Scientist: The target is an HTH dtxR-type domain-containing protein from Enterococcus, with this sequence: MGTFSAEKEEYLKLISHYQNQNGIARTGHLAKKLSITKSSVTEMLQKLSKENFVKYVPYQGVYLTEKGVRYITYLNKKQMLLSCFLENSLKCSEEEMEGILDELEHIQNEVFFDKLEQYLKEV

The starting design is a 70-residue minibinder: RHKYAFEFPDFVPEGYTLRDLVFVLNNSDREFRRAYVRRLAEAESEEEAREIVREFIEEGKRRERERRAQ

The predicted pose of the binder on its target:
Amino acid sequence: MGTFSAEKEEYLKLISHYQNQNGIARTGHLAKKLSITKSSVTEMLQKLSKENFVKYVPYQGVYLTEKGVRYITYLNKKQMLLSCFLENSLKCSEEEMEGILDELEHIQNEVFFDKLEQYLKEV
Amino acid sequence: RHKYAFEFPDFVPEGYTLRDLVFVLNNSDREFRRAYVRRLAEAESEEEAREIVREFIEEGKRRERERRAQ
Repeated sequence: MGTFSAEKEEYLKLISHYQNQNGIARTGHLAKKLSITKSSVTEMLQKLSKENFVKYVPYQGVYLTEKGVRYITYLNKKQMLLSCFLENSLKCSEEEMEGILDELEHIQNEVFFDKLEQYLKEV
Repeated sequence: RHKYAFEFPDFVPEGYTLRDLVFVLNNSDREFRRAYVRRLAEAESEEEAREIVREFIEEGKRRERERRAQ
């Protein structure tokens, strides 16, 4: 399994988004925000924990490991590159960008983002 | 030119961590983030880039504290 799935990426972003001041995202809070069952959230968190992206804190929730934090940083860089391209090169409106970003941000090919970064730094 | 624009993690200042940066990245609106990307694009030194990232983290945390207090 060399490719990280889009679903796992969305969960990591949500954990980072809903973490409290101590870096903990509560499992029940995640389930409520996603409008899904706690068992569904727990199942995905177990997968992420097995891959060392998150760690359980008994009776509190989950937090991102160093590996998880680094991966989210990369995801945010991808979104920034795409947003800059869509806004400045393609002249997309704010509304157009939201839908396009949802489709493109899960591209896994690193060469695409490397080339996009090179292009944007030259213009 | 965008010499520093996408390199937020490279310029995390002393006193802050990558976790602080990630928190603000994921708890801020798109326009706030884009404003700081534009400022980073205009930075002419690493020291200037670090101060921009410091402000991003500090202002982002302040905004989120206010939002959560409402």

What does the site look like?

Colleague: It is mostly helical. The target offers hydrophobic side chains such as V69, I72, M80 and L81, a polar patch around S16, and charges including K77, E87 and E94. The binder meets them with an N-terminal loop and two helices. All structures and binding effects here are predicted by computation, not measured in a laboratory. Each round makes substitutions in the template, meaning the best design so far.

Scientist: Does the N26I/R30M variant lose affinity for the target?

Colleague: Yes, predicted affinity falls sharply, so the starting design remains the template. Binder N26 hydrogen-bonds to target S16, and binder R30 forms a salt bridge with target E94. Hydrophobic side chains can do neither, which may explain the loss, but the variant cannot be placed reliably on the target.

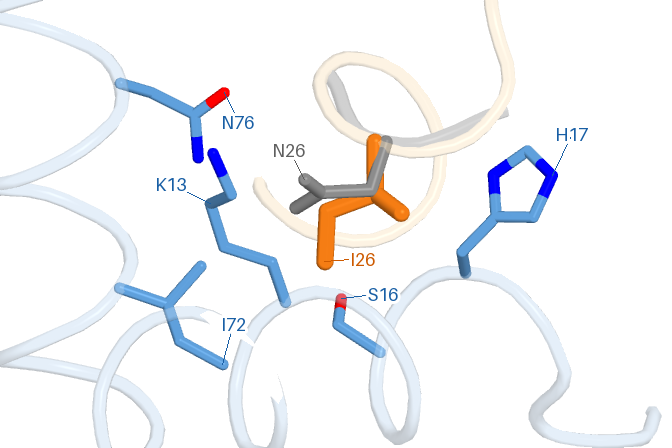
N26I overlaid on the template's pose near target S16, H17 and N76, with the old side chain gray, the new one orange and target residues blue. These views use one predicted model apiece and draw its polar contacts as dashes; the discussion ignores those that don't recur across predictions.

Scientist: Does F11H/A41L/E44R favour binding or disfavour it?

Colleague: It favours binding in the prediction, and becomes the template. In the binder's second helix, A41 has no lasting contact, whereas leucine reaches target L120 and K121. Positions 11 and 44 make no steady contact before or after. The pose also shifts: binder N26 gains a hydrogen bond to target N20, while binder F6 loses some packing. Added hydrophobic contact plausibly helps, though the leucine is not tested alone.

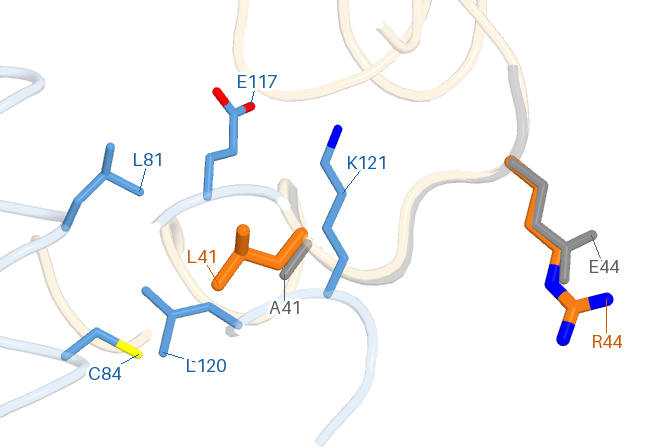
A41L and E44R, with the old binder overlaid on the new pose, near target L81, L120 and K121.

Scientist: Following F8K/N26S/L41Q, how does the binder compare with the template?

Colleague: It is predicted to bind far worse. In the template, binder F8 rests against target K77 and M80, so lysine there could bring like charges together. Serine may be too short for asparagine's hydrogen bonds, and glutamine makes position 41 polar. These are inferences, since no dependable bound structure emerges.

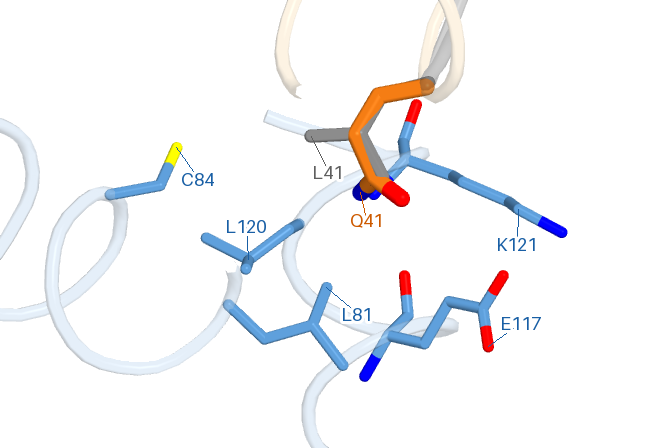
L41Q overlaid on the template's pose near target L120 and K121.

Scientist: Rank F6Y/F8W/L41H against the template: which binds more strongly?

Colleague: The template, by a wide predicted margin. Its loop residues F6 and F8 together cover target K77, M80, L81 and E117, while its L41 meets target L120. Larger rings may crowd the loop, and histidine is more polar than leucine, but the variant's placement is too uncertain to tell.

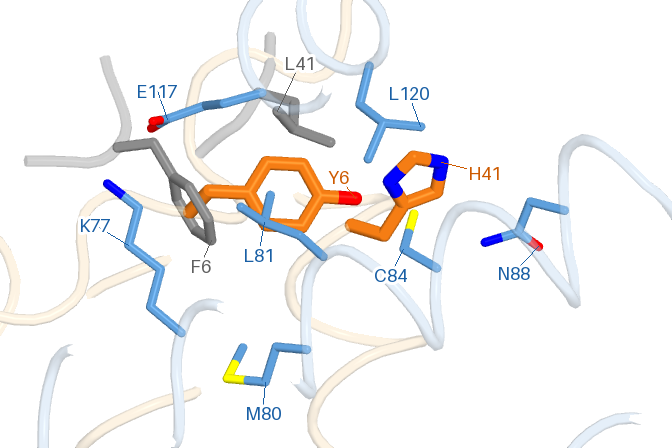
F6Y and L41H with target K77, L81, E117 and L120.

Scientist: Does L25M/A35R reduce how well the binder holds onto the target?

Colleague: No, the modelled hold becomes firmer, and both substitutions are carried forward. In the binder's first helix, M25 touches target N76 and M80 just as leucine does, and position 35 has no steady contact either way. Binder R34 gains packing against target C84, but the contacts do not clearly explain the improvement.

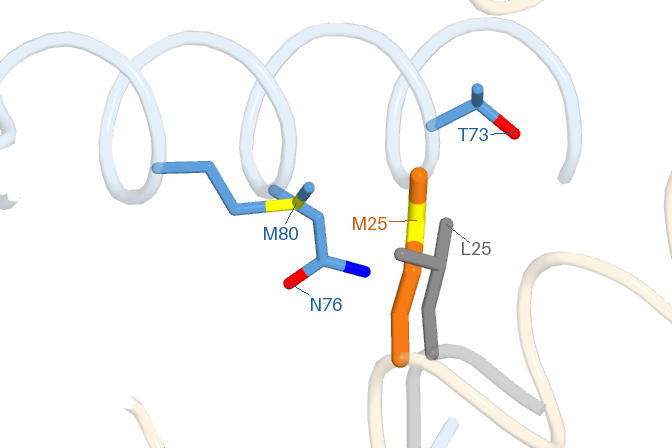
L25M with target T73, N76 and M80.

Scientist: Does the V22L/R30I variant lose affinity?

Colleague: Yes, computed affinity is lost. Binder position 22 contacts target I72 with either side chain. Binder R30, however, pairs with target E94 and E98 and leans on L101, whereas isoleucine only touches target S83. Removing a positive charge from this acidic patch is the likelier cost.

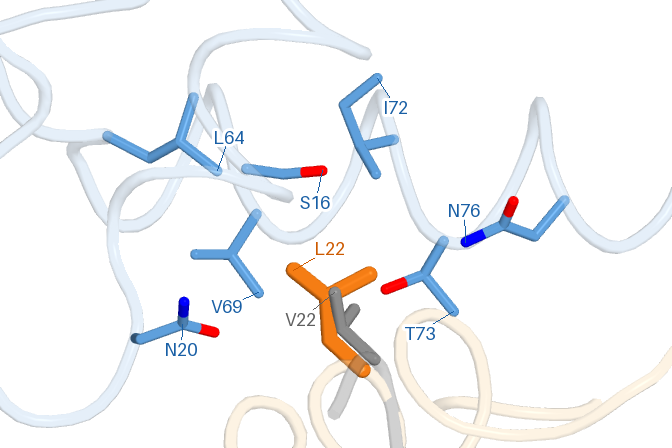
V22L with target V69, I72 and T73.

Scientist: Does R1Q/P9S favour binding or disfavour it?

Colleague: It disfavours it, according to the prediction. Binder position 1 stays out of steady contact, and serine at 9 sits against target T73, which proline only grazes. Elsewhere, binder R19 loses its salt bridge to target E66, and binder F23 and N26 lose contacts with target N20. Proline's rigidity may help position the binder.

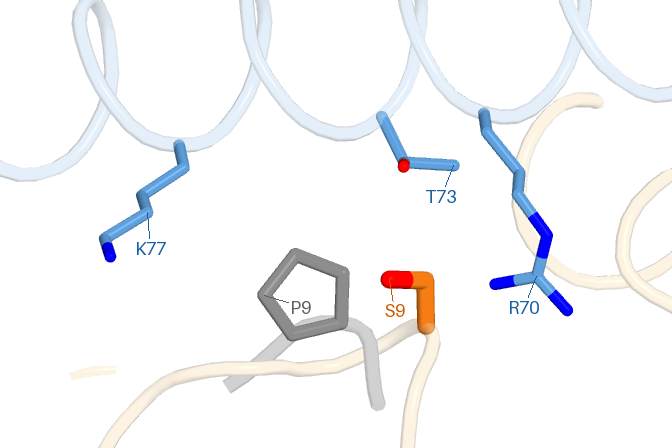
P9S with target R70, T73 and K77.

Scientist: Following P9A/L18E, how does binding compare with the template's?

Colleague: It is expected to be much weaker. Binder L18 lies against target R70; glutamate keeps that contact and adds a salt bridge to it, packing on target V69 and a hydrogen bond to target T73. Alanine at 9 also meets that threonine. These gains do not explain the result, though partly burying a charge or loosening the loop could outweigh them.

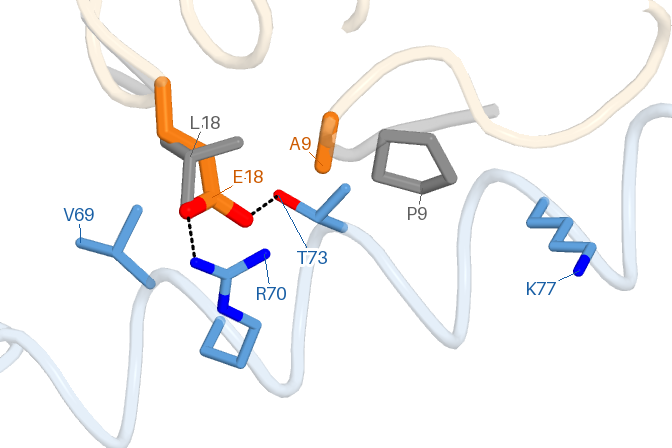
L18E and P9A with target V69, R70 and T73.

Scientist: Rank V37M/E42R against the template: which is stronger?

Colleague: The variant is predicted to be far stronger, and becomes the template. In the binder's second helix, V37 contacts target M80 and C84; methionine keeps both and also reaches L81. Binder F8 gains contact with target M80, and binder P9 with target R70. A long, flexible side chain seems to suit this hydrophobic patch. Position 42 has no steady contact either way, although its charge reversal may contribute.

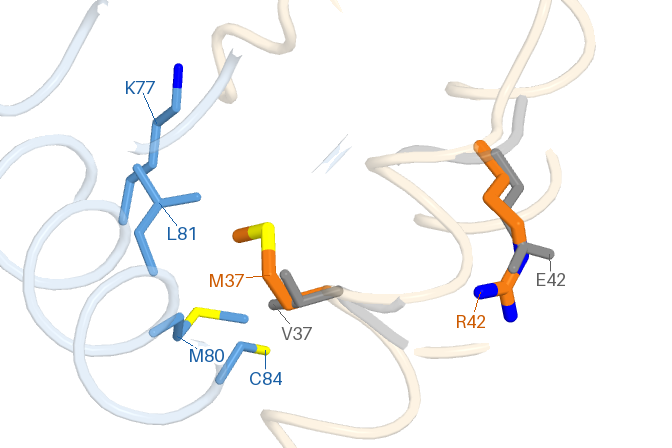
V37M and E42R with target M80, L81 and C84.

Scientist: Does the V22L/M37Y variant lose affinity?

Colleague: Yes, a great deal of predicted affinity. Binder position 22 still touches target I72. Tyrosine at 37 keeps target M80 and L81 but trades C84 for K77, and binder F6 and E7 lose their bonds to that lysine. Reaching L81 is apparently not enough; the bulky ring may disturb the binder's loop.

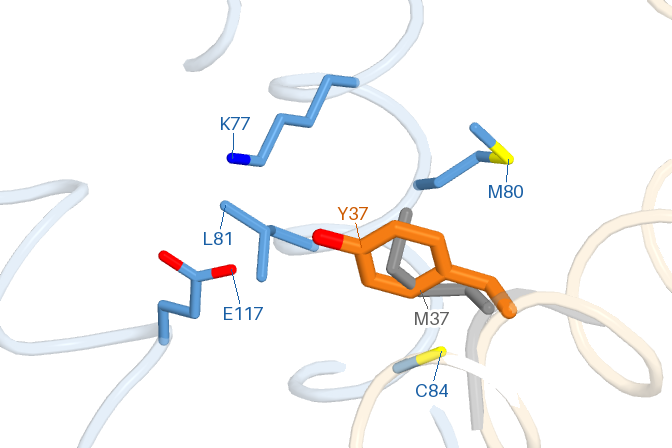
M37Y with target K77, M80, L81 and C84.

Scientist: Does R19T/N26T/M37I reduce the binder's hold?

Colleague: Yes, the computed hold is greatly reduced. Binder R19 bonds to the target's L64 backbone and E66, while threonine there makes no lasting contact. Threonine at 26 only brushes target S16 and N20, where asparagine forms hydrogen bonds, and isoleucine at 37 retains just target M80. All three replacements branch near the backbone and may lack the needed reach or shape.

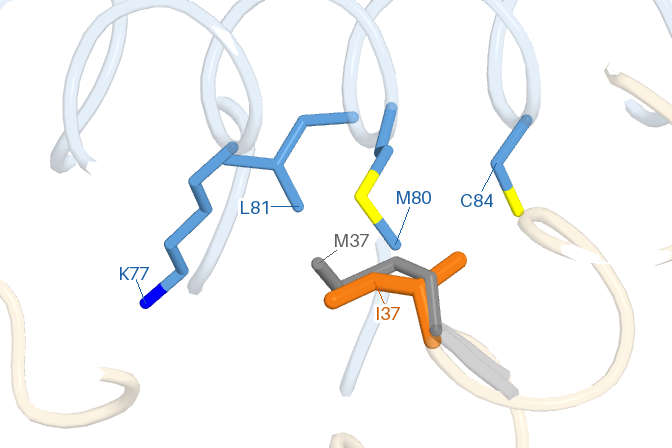
M37I with target M80, L81 and C84.

Scientist: Does E7A/P9I favour binding or disfavour it?

Colleague: It disfavours it in the model. Alanine removes the salt bridge from binder E7 to target K77, and binder F6 and F8 also lose contacts with that lysine. Isoleucine at 9 meets target T73 and Y74 instead of R70. That new packing seems not to compensate for the loop's lost anchoring.

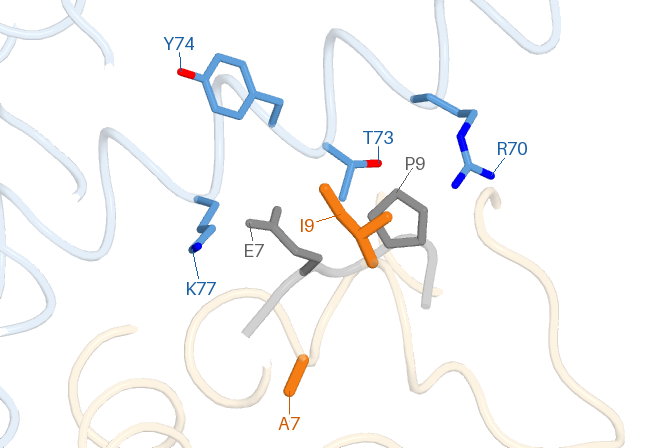
P9I and E7A with target R70, T73, Y74 and K77.

Scientist: Following R33W/M37T, how does the binder compare with the template?

Colleague: It is predicted to bind worse. Tryptophan at 33 keeps arginine's contact with target M80 and adds Q79. Threonine at 37 touches target M80 and C84 but misses L81, and binder R38 loses its hydrogen bond to target N88. A short, polar side chain probably suits the hydrophobic patch less well, though tryptophan may share the blame.

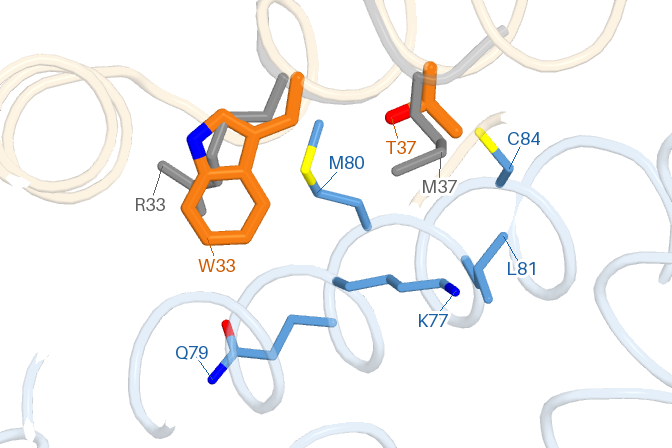
M37T and R33W with target Q79, M80, L81 and C84.

Scientist: Which binds more strongly, F6I/N26Y or the template?

Colleague: The template is far stronger in the prediction. Its F6 bonds to target K77 and E117 through the backbone, which isoleucine could in principle preserve. Its N26 hydrogen-bonds to target S16 and N20, where tyrosine may be too large. The variant has no trustworthy pose, so the cause stays uncertain.

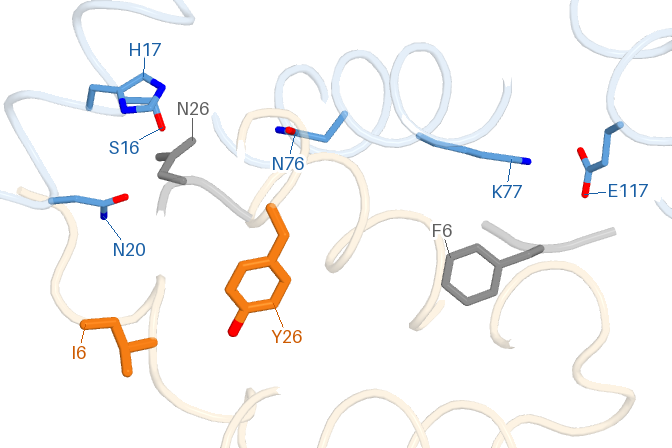
N26Y and F6I overlaid on the template's pose near target S16, N20, K77 and E117.

Scientist: Does M25L/M37V reduce the hold on the target?

Colleague: Yes, the predicted hold is reduced. Both substitutions restore starting residues. Leucine at 25 keeps target N76 and adds M80, while valine at 37 gives up target L81. Since binder R35 and R42 remain, this suggests that at least one methionine contributes in its own right.

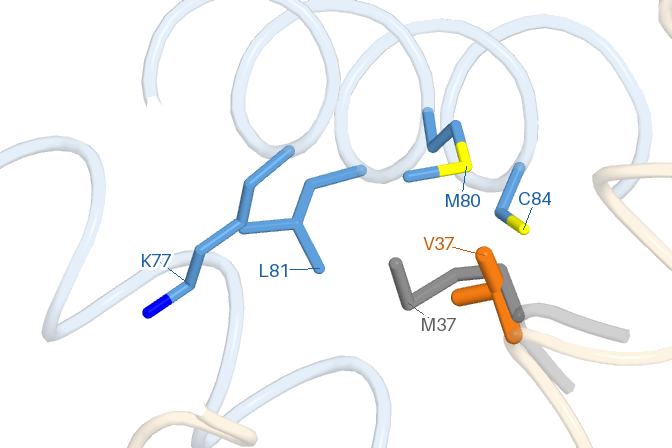
M37V with target M80, L81 and C84.

Scientist: Does the A5D/R30Y/R34Q variant lose affinity?

Colleague: Yes, the expected loss is large. Binder R30 and R34 between them form salt bridges with target E87 and E94. Tyrosine at 30 offers a hydrogen bond to target E87 and some packing, but glutamine at 34 only skims the surface. Aspartate at 5 loses alanine's faint contacts. Neutral side chains appear to serve this acidic patch poorly.

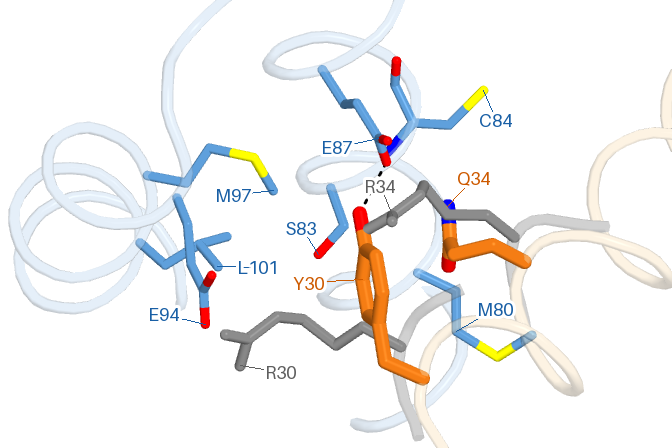
R34Q and R30Y with target S83, E87, E94 and M97.

Scientist: Does P9G/L41S favour binding or disfavour it?

Colleague: It strongly disfavours predicted binding. Binder P9 rests on target R70, and binder L41 on target L120 and K121; neither replacement keeps a steady contact. Binder F6 and F8 also lose contacts with target K77. Glycine may loosen the loop, while serine probably offers too little hydrophobic surface.

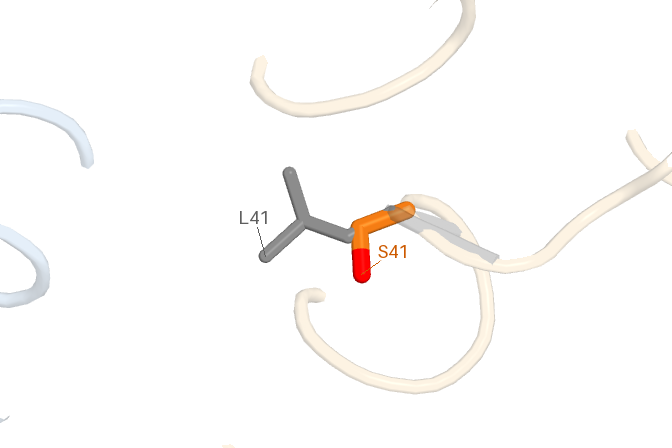
L41S, with the old binder overlaid on the new pose and no target residue close enough to draw.

Scientist: Which design is best overall?

Colleague: The template that emerges from V37M/E42R. It carries F11H/L25M/A35R/V37M/A41L/E42R/E44R, has a confidently modelled interface, and is predicted to bind far better than the start. Its sequence is: RHKYAFEFPDHVPEGYTLRDLVFVMNNSDREFRRRYMRRLLRARSEEEAREIVREFIEEGKRRERERRAQ

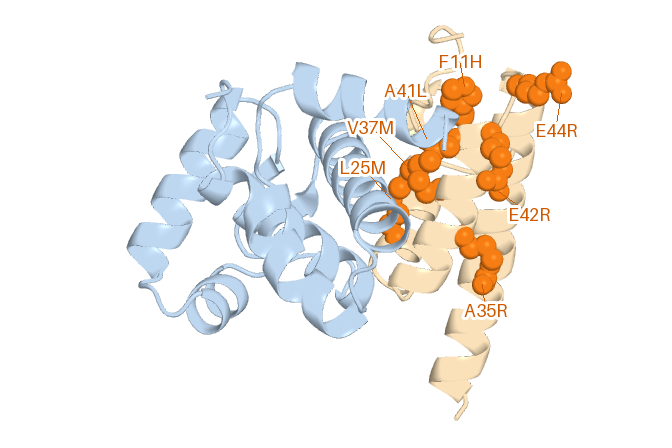
The final complex, with the target pale blue, the binder pale orange and side chains that differ from the start as orange spheres.

Scientist: So what does this target want from a binder?

Colleague: In the binder's second helix, the predictions favour flexible methionine at 37 against target M80, L81 and C84, leucine at 41 against target L120 and K121, and arginines at 30, 34 and 38 facing the target's acidic patch at E87 and E94. In the first helix, they favour asparagine at 26 for target S16 and N20, arginine at 19 for target L64 and E66, and hydrophobic residues at 18, 22 and 25. In the loop, binder F6, E7 and F8 gather around target K77, with proline at 9 probably steadying them.

The predictions argue against neutralising the arginines at 30 and 34, charging position 18, replacing binder N26 or P9, making position 41 polar, or putting a short branched side chain or a bulky ring at 37. Because every round combines substitutions, each preference for a single position remains an inference.